An exposed strand edge poses a mixed chemical problem: its backbone offers hydrogen bonds, while charged and nonpolar side chains sit close together around it. The target here, a glyoxalase from Actinomycetota, presents such an edge flanked by proline-containing loops. All structures and outcomes described here are computed predictions, not laboratory measurements.

The target sequence is: MVMPIPDGYPQLVAYLTVRDGNAAIDFYRRALGAKEIERHTLPDGRIAHAQIQLGAAVVMISDELPGLPAPATLGGTAVTLYLFVNDVDEVFAAALEAGATALRPVQDAPFGDRTGQILDPYGHRWSIATHVEDVDPAELDRRMGTA

The starting design, a 94-residue minibinder, is: SDYTRTTTVRKKGGKLRVSVTVRDDETGETVEVAEDEIDEDASDEEIEEFAQEIREKAQEKLPDVLEKDPFLKRSLSFLRDILLNMLFLVLGRR

The predicted pose of the binder on its target:
């Protein structure tokens, strides 16, 4: 029986295009603790399709293919991936160690997340966060209104 | 998933050779669950049938493992479509 939404997959999955898919998978494993699920390799060594697991989430990855440019080709990306982790200080440090660039240092944000932002070596942007405080909308309005 | 699934497509001598392997992530042991080749000049219909046969071979190889790992089971069910996209890309047909 075919399930329309496959078991074990969230309904929405990011699909990242990169240059050098093999290196990117290794980076996500070291930096973000990703677990490799599958990898499909073309004759020239490029990744046609791969999947990694980040906790409960799945992220799909490919090398550049016809009509699918990476951020390095486009000159950027409009998407920021927001990743909740148990300890943002550890994950952020590991990401920098693995080659990411810090865009914003880890700080406590008014909305209750301890969060920092990186640009990974493949041009994808990640906010990495640990939720540390539940802030209701009225309190958030007060924090943003008085700033 | 405790298993990593890998598909490799290689060109050799006017043929495309496909290998599908499953690796036990704990032991490092690898099983080739399907391997076959098809001529580069095969028709689109022959390529579609070839991809279907590769998926069927892979699904039959490790029945006990497939029952224990839902990611692996589901990954092999998508294999036909992934492989078709790879083969047509390599051949410049789609």
């Amino acid at each position: 029986m075919v399930m329309p939404i496959p078991d074990g997959y969230p309904q929405l999955v990011a699909y990242l295009t990169v240059r050098d898919g093999n290196a990117a998978i290794d980076f996500y494993r070291r930096a973000l603790g990703a677990k490799e699920i599958e990898r499909h390799t073309l004759p020239d060594g490029r990744i046609a399709h791969a999947q990694i697991q980040l906790g409960a989430a799945v992220v799909m990855i490919s090398d550049e293919l016809p009509g699918l440019p990476a951020p390095a080709t486009l000159g950027g990306t409009a998407v920021t991936l927001y990743l909740f982790v148990n300890d943002v200080d550890e994950v952020f440090a590991a990401a920098l160690e693995a080659g990411a660039t810090a865009l914003r240092p880890v700080q406590d944000a008014p909305f209750g997340d301890r969060t920092g932002q990186i640009l990974d070596p493949y041009g994808h942007r990640w906010s990495i966060a640990t939720h540390v405080e539940d802030v209701d909308p009225a309190e958030l309005d007060r924090r943003m209104g008085t700033a | 998933s405790d298993y990593t699934r890998t598909t490799t497509v290689r060109k050799k001598g006017g043929k495309l050779r496909v290998s599908v392997t499953v690796r036990d992530d704990e032991t490092g042991e690898t099983v080739e669950v399907a391997e076959d080749e098809i001529d580069e000049d095969a028709s689109d219909e022959e390529i579609e049938e070839f991809a279907q046969e590769i998926r069927e071979k892979a699904q039959e190889k490790l029945p006990d493992v497939l029952e224990k790992d839902p990611f692996l089971k589901r990954s092999l069910s998508f294999l036909r479509d992934i492989l078709l996209n790879m083969l047509f890309l390599v051949l410049g047909r789609r």

The binder pairs its first strand with target residues I37 to T41 and lays its third helix alongside. Each variant is made from and compared with the parent sequence, meaning the best design so far.

Binder V9 pairs with the backbone of target T41 and touches P43, while binder R74 lies against target P6, D7 and Y9, hydrogen bonding to the D7 backbone. Would a variant with V to L at position 9 and R to Y at position 74 be preferred for engaging the target? Yes, it is predicted to bind better, and it becomes the parent sequence. L9 keeps the valine's contacts, Y74 rests on target P6 and Y9, and binder F78 gains target H49. An aromatic ring may suit that loop, though neither replacement can be credited alone.

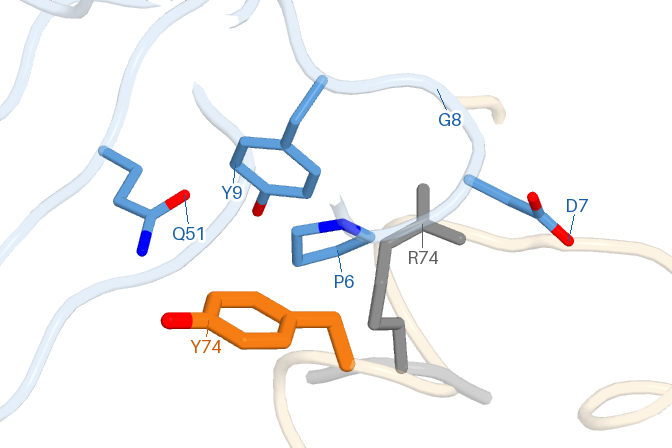
R to Y at position 74 near target P6, D7 and Y9, with the old side chain gray, the new one orange and target residues blue. The close-ups each come from a single predicted structure, whose polar contacts are dashed; only those that persist from model to model count as bonds in the text.

On the helix, binder M86 nestles among target H40, T41, L42 and A48. How would binding shift with M to H at position 86? It would likely weaken sharply. H86 retains only L42 and A48, and binder L89 loses target L42. A rigid, polar ring probably fills this space less well than a flexible, nonpolar chain.

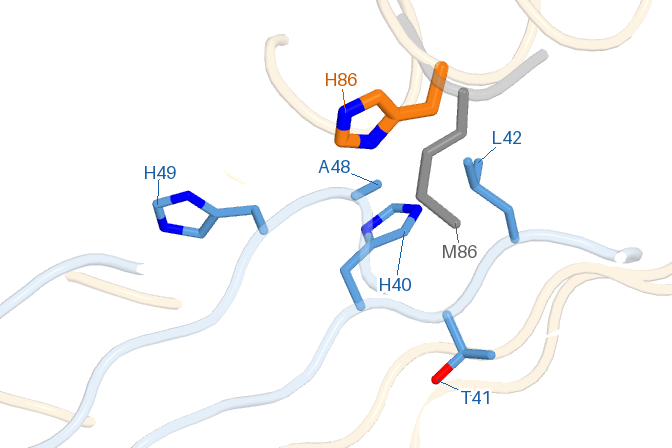
M to H at position 86, with target H40, T41, L42 and A48.

Binder R5 pairs with the backbone of target I37 and R39, forms a salt bridge with E38 and hydrogen bonds to H40; binder L9 pairs with target T41. Does R to H at position 5, with L to E at position 9, weaken the modelled interaction? Yes, greatly. Both positions lose their backbone bonds, leaving H5 against target R39 and E9 grazing target P43. Binder T4 and T6 now pair with R39, suggesting that the strand has slipped out of register.

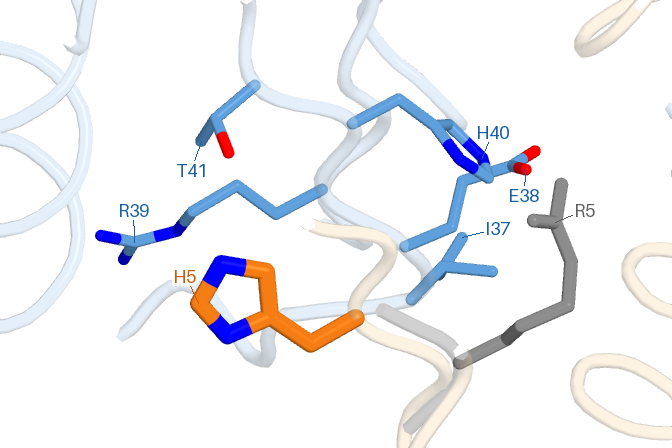
R to H at position 5, beside target I37, E38, R39 and H40.

Would R to L at position 5 alone, replacing the arginine that bonds to target E38 and H40, be preferred over the parent sequence? Yes, predicted binding improves, and the replacement is carried forward. L5 keeps the backbone bonds to target I37 and R39 and leans on E38. The salt bridge appears dispensable, perhaps because exposed charges are already well satisfied by water and a nonpolar chain can shelter the paired strands.

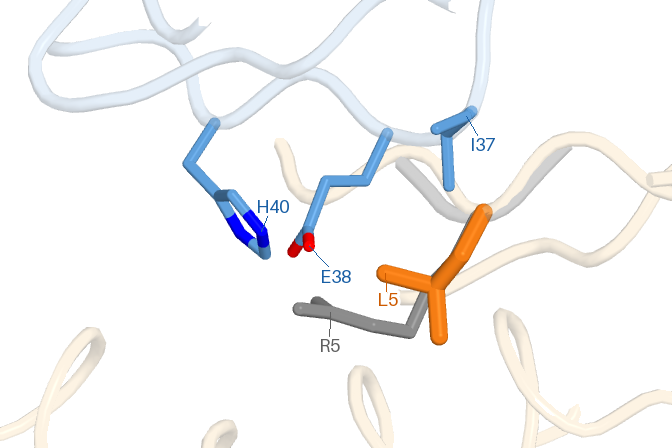
R to L at position 5, beside target I37, E38 and H40.

Binder F71 covers a patch formed by target G8, Y9, I37, Q53 and V58. How would binding shift if the binder took on F to M at position 71? It would probably stay about the same, so F71 remains. M71 reaches all of these except V58, and binder D25 gains a salt bridge to target K35. Another large nonpolar side chain seems able to do much the same job.

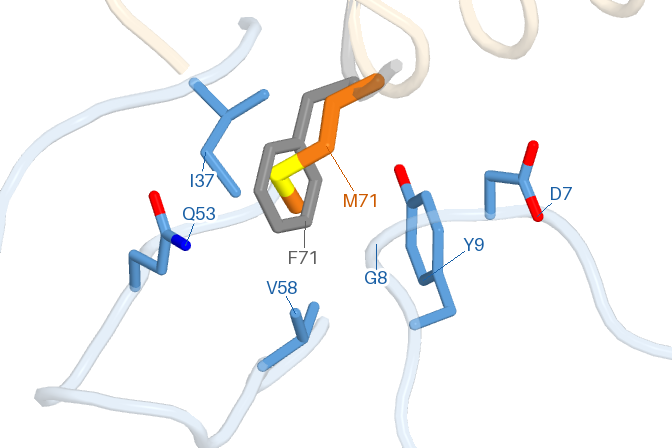
F to M at position 71, with target G8, Y9, I37, Q53 and V58.

Binder L5 leans on target E38, and binder R23, on the second strand, sits near the like charge of target R29. Does L to E at position 5, with R to Q at position 23, weaken the predicted interaction? Yes, by a wide margin. E5 keeps the backbone pairing and hydrogen bonds to target H40, but places its negative charge beside E38, while Q23 has no lasting contact. Repulsion between the glutamates is a plausible cause, although the two replacements are not separated.

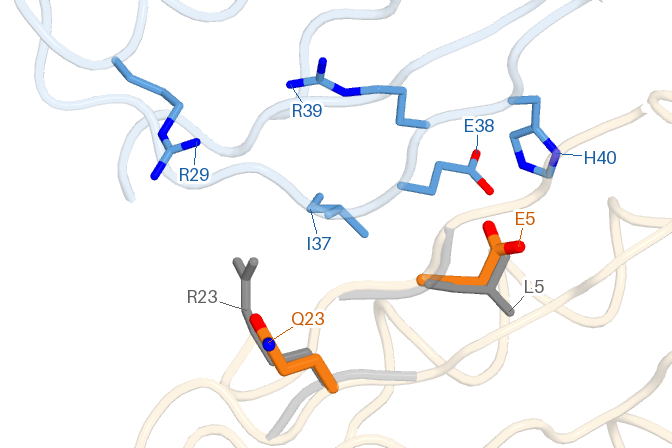
L to E at position 5 and R to Q at position 23, with target R29, E38 and H40.

Binder T4 touches target E36 and hydrogen bonds to its backbone, next to binder L5 on target E38. Would T to A at position 4 plus L to M at position 5 be preferred? No; neither design is predicted to bind better, and the parent sequence stands. A4 only brushes target E36 and I37, M5 keeps just the backbone bonds, and binder D2 loses its salt bridge to target K35. Strand pairing seems to matter more than these side-chain contacts.

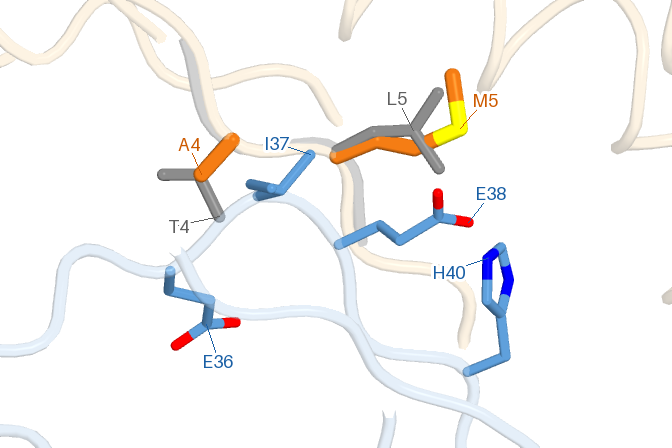
T to A at position 4 and L to M at position 5, along target E36, I37 and E38.

Binder Y3 scarcely reaches target E36 and I37, while binder M86 contacts target H40, T41, L42 and A48. How would binding respond to Y to F at position 3 and M to F at position 86? It is expected to weaken greatly. F3 stays peripheral, and F86 gains target H49 but gives up T41 and L42. Position 86 is the likelier cause, which would mean that shape matters there as well as nonpolar character.

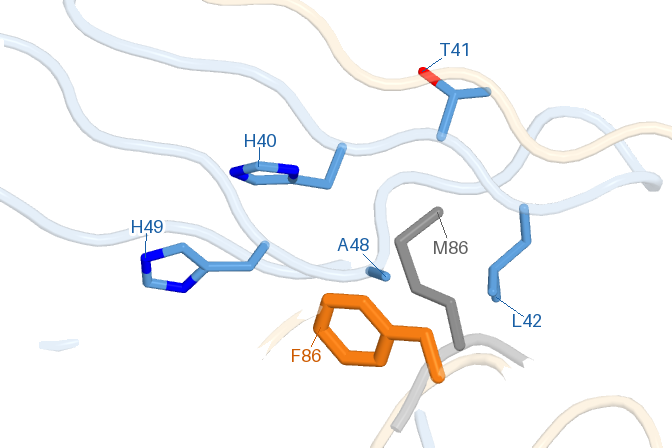
M to F at position 86, with target H40, L42, A48 and H49.

Binder Y74 rests on target P6 and Y9. Does Y to I at position 74 weaken the computed interaction? No, it is essentially unaffected, and Y74 stays. I74 touches the same pair, although binder P70 and F71 lose target D7 and G8, respectively. Nonpolar bulk, aromatic or otherwise, may be enough here.

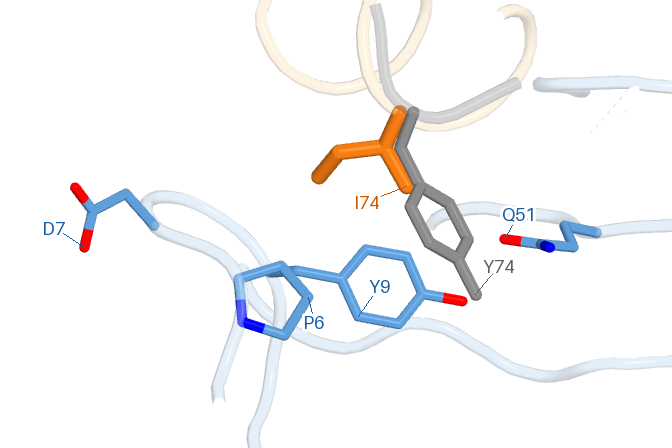
Y to I at position 74, near target P6 and Y9.

Binder I82 lies against target H40 and H49, and binder L89 against target L42 and P66. Would I to E at position 82 with L to D at position 89 be favored? No, the parent sequence is predicted to bind better. E82 keeps only H40, and D89 trades its nonpolar contacts for a salt bridge with target R46. The new charge pair apparently cannot repay the lost packing.

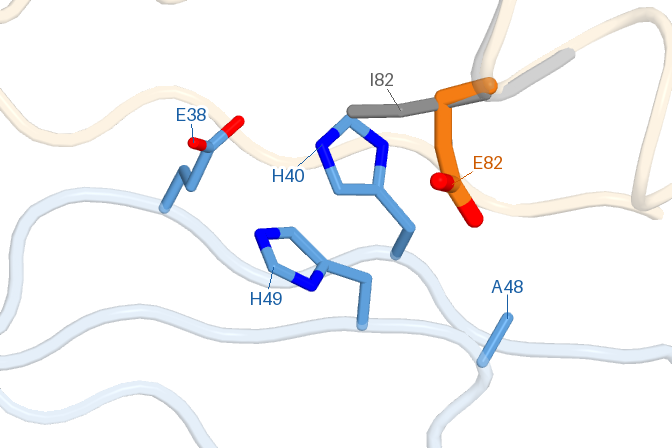
I to E at position 82, near target H40 and H49.

Binder L9 pairs with target T41 and touches P43, while binder L79 hardly meets target H40. How would binding shift with L to H at position 9 and L to T at position 79? It would likely become much weaker. H9 still touches P43 and hydrogen bonds to the T41 backbone, but the backbone-to-backbone pairing is gone, and T79 makes no stable contact. Fraying at this end of the strand may be responsible, though threonine could also unsettle the helix.

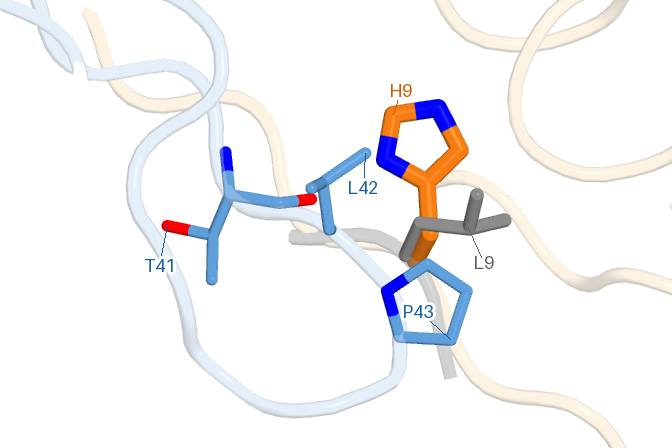
L to H at position 9, beside target T41, L42 and P43.

Binder T6 only grazes target R39, and binder N85 has no consistent target contact. Does T to R at position 6, with N to F at position 85, weaken the predicted interaction? No, it tightens, and this variant becomes the parent sequence. R6 forms a salt bridge with target E36 and lies along R39, despite the positive charges of target R29 and R39. F85 reaches target L65, and binder R23 no longer sits near R29. Either replacement could supply the gain by widening the interface.

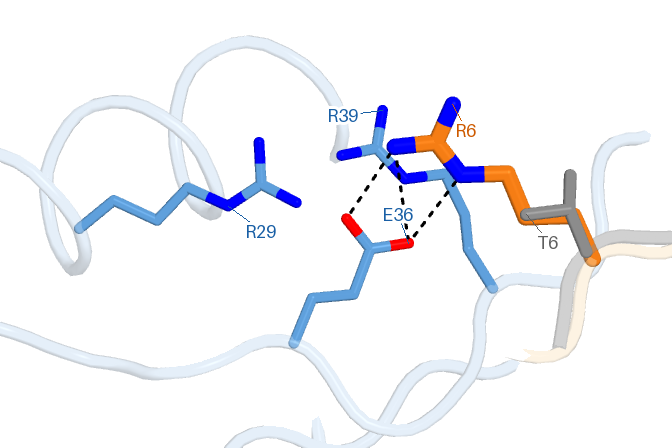
T to R at position 6, with target R29, E36 and R39.

Binder F71 still covers target G8, Y9, I37, Q53 and V58. Would F to Y at position 71 be preferred? No; predicted binding is about equal, and F71 is retained. Y71 holds the same patch apart from G8, so the added hydroxyl seems tolerated without offering anything.

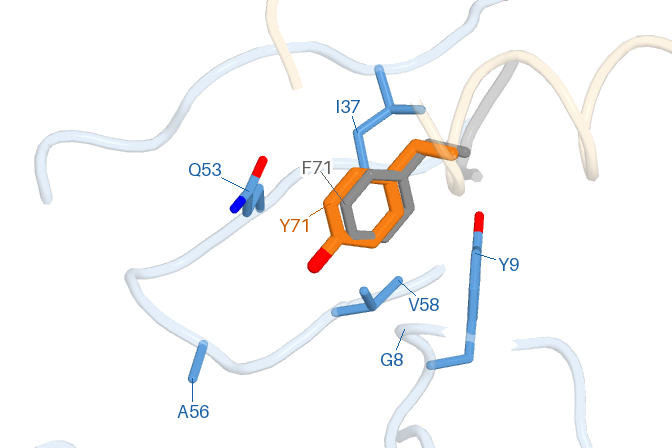
F to Y at position 71, with target Y9, I37, Q53 and V58.

Binder F78 touches target H49. How would binding shift with F to L at position 78? It would probably not shift, and the parent sequence is kept. L78 has no persistent contact with the target, and binder F71 loses target V58, which suggests that these contacts contribute little.

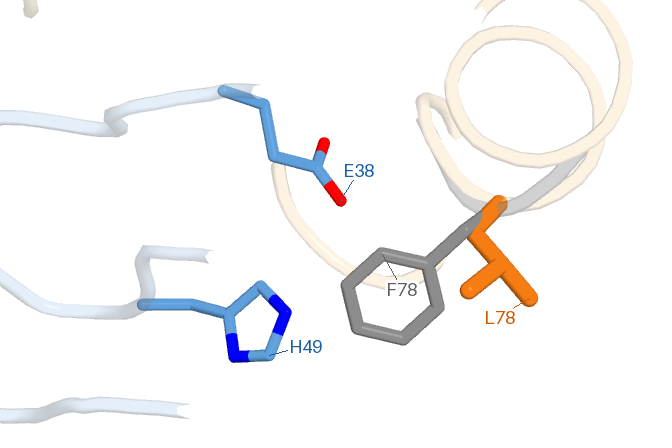
F to L at position 78, near target E38 and H49.

Binder S75 hydrogen bonds to target E38, and binder M86 sits among target H40, T41, L42 and A48. Does S to N at position 75, with M to L at position 86, weaken the modelled interaction? Yes, it does. N75 touches E38 and hydrogen bonds to target Y9 and Q51, but L86 only skims H40, L42 and A48, and binder F78 loses target H49. Branched leucine probably lacks methionine's reach, although N75 may share the blame.

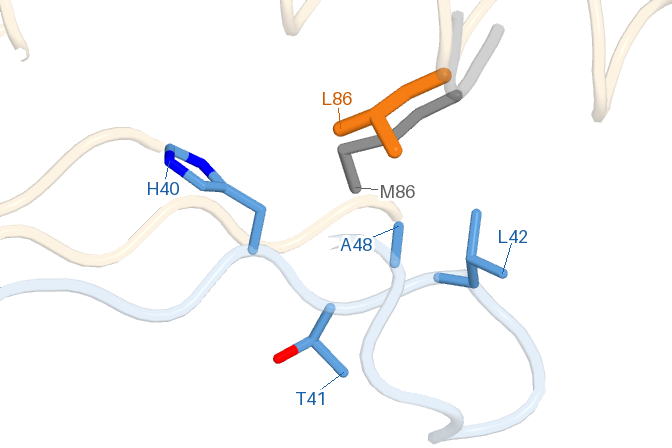
M to L at position 86, with target H40, T41, L42 and A48.

The best design overall carries R to L at position 5, T to R at position 6, V to L at position 9, R to Y at position 74 and N to F at position 85. It is predicted to bind far better than the starting design, and its interface is modelled with confidence.

Its sequence is: SDYTLRTTLRKKGGKLRVSVTVRDDETGETVEVAEDEIDEDASDEEIEEFAQEIREKAQEKLPDVLEKDPFLKYSLSFLRDILLFMLFLVLGRR

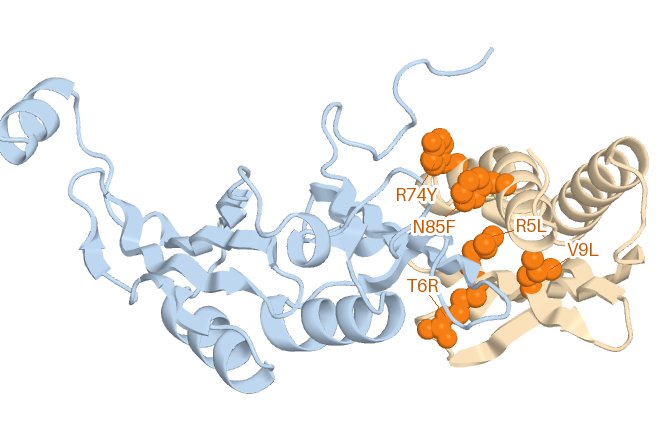
The final complex, with the target pale blue, the binder pale orange and side chains that differ from the start as orange spheres.

For this target, the predictions favor a binder strand whose positions 5, 7 and 9 pair with the backbone of target I37, R39 and T41, with leucine or methionine at 5 and a nonpolar residue such as leucine at 9. On the helix, they favor methionine at 86, large nonpolar or aromatic side chains at 71 and 74, and nonpolar ones at 82 and 89, while position 78 is forgiving. Arginine at 6 and phenylalanine at 85 are favored as a pair, reaching target E36 and L65.

The same predictions argue against disturbing the strand pairing, placing a negative charge beside target E38, making binder positions 82 and 89 both acidic, or putting a ring or branched chain at 86. Of these warnings, only the one against histidine at 86 rests on a single replacement; the others are inferred from pairs.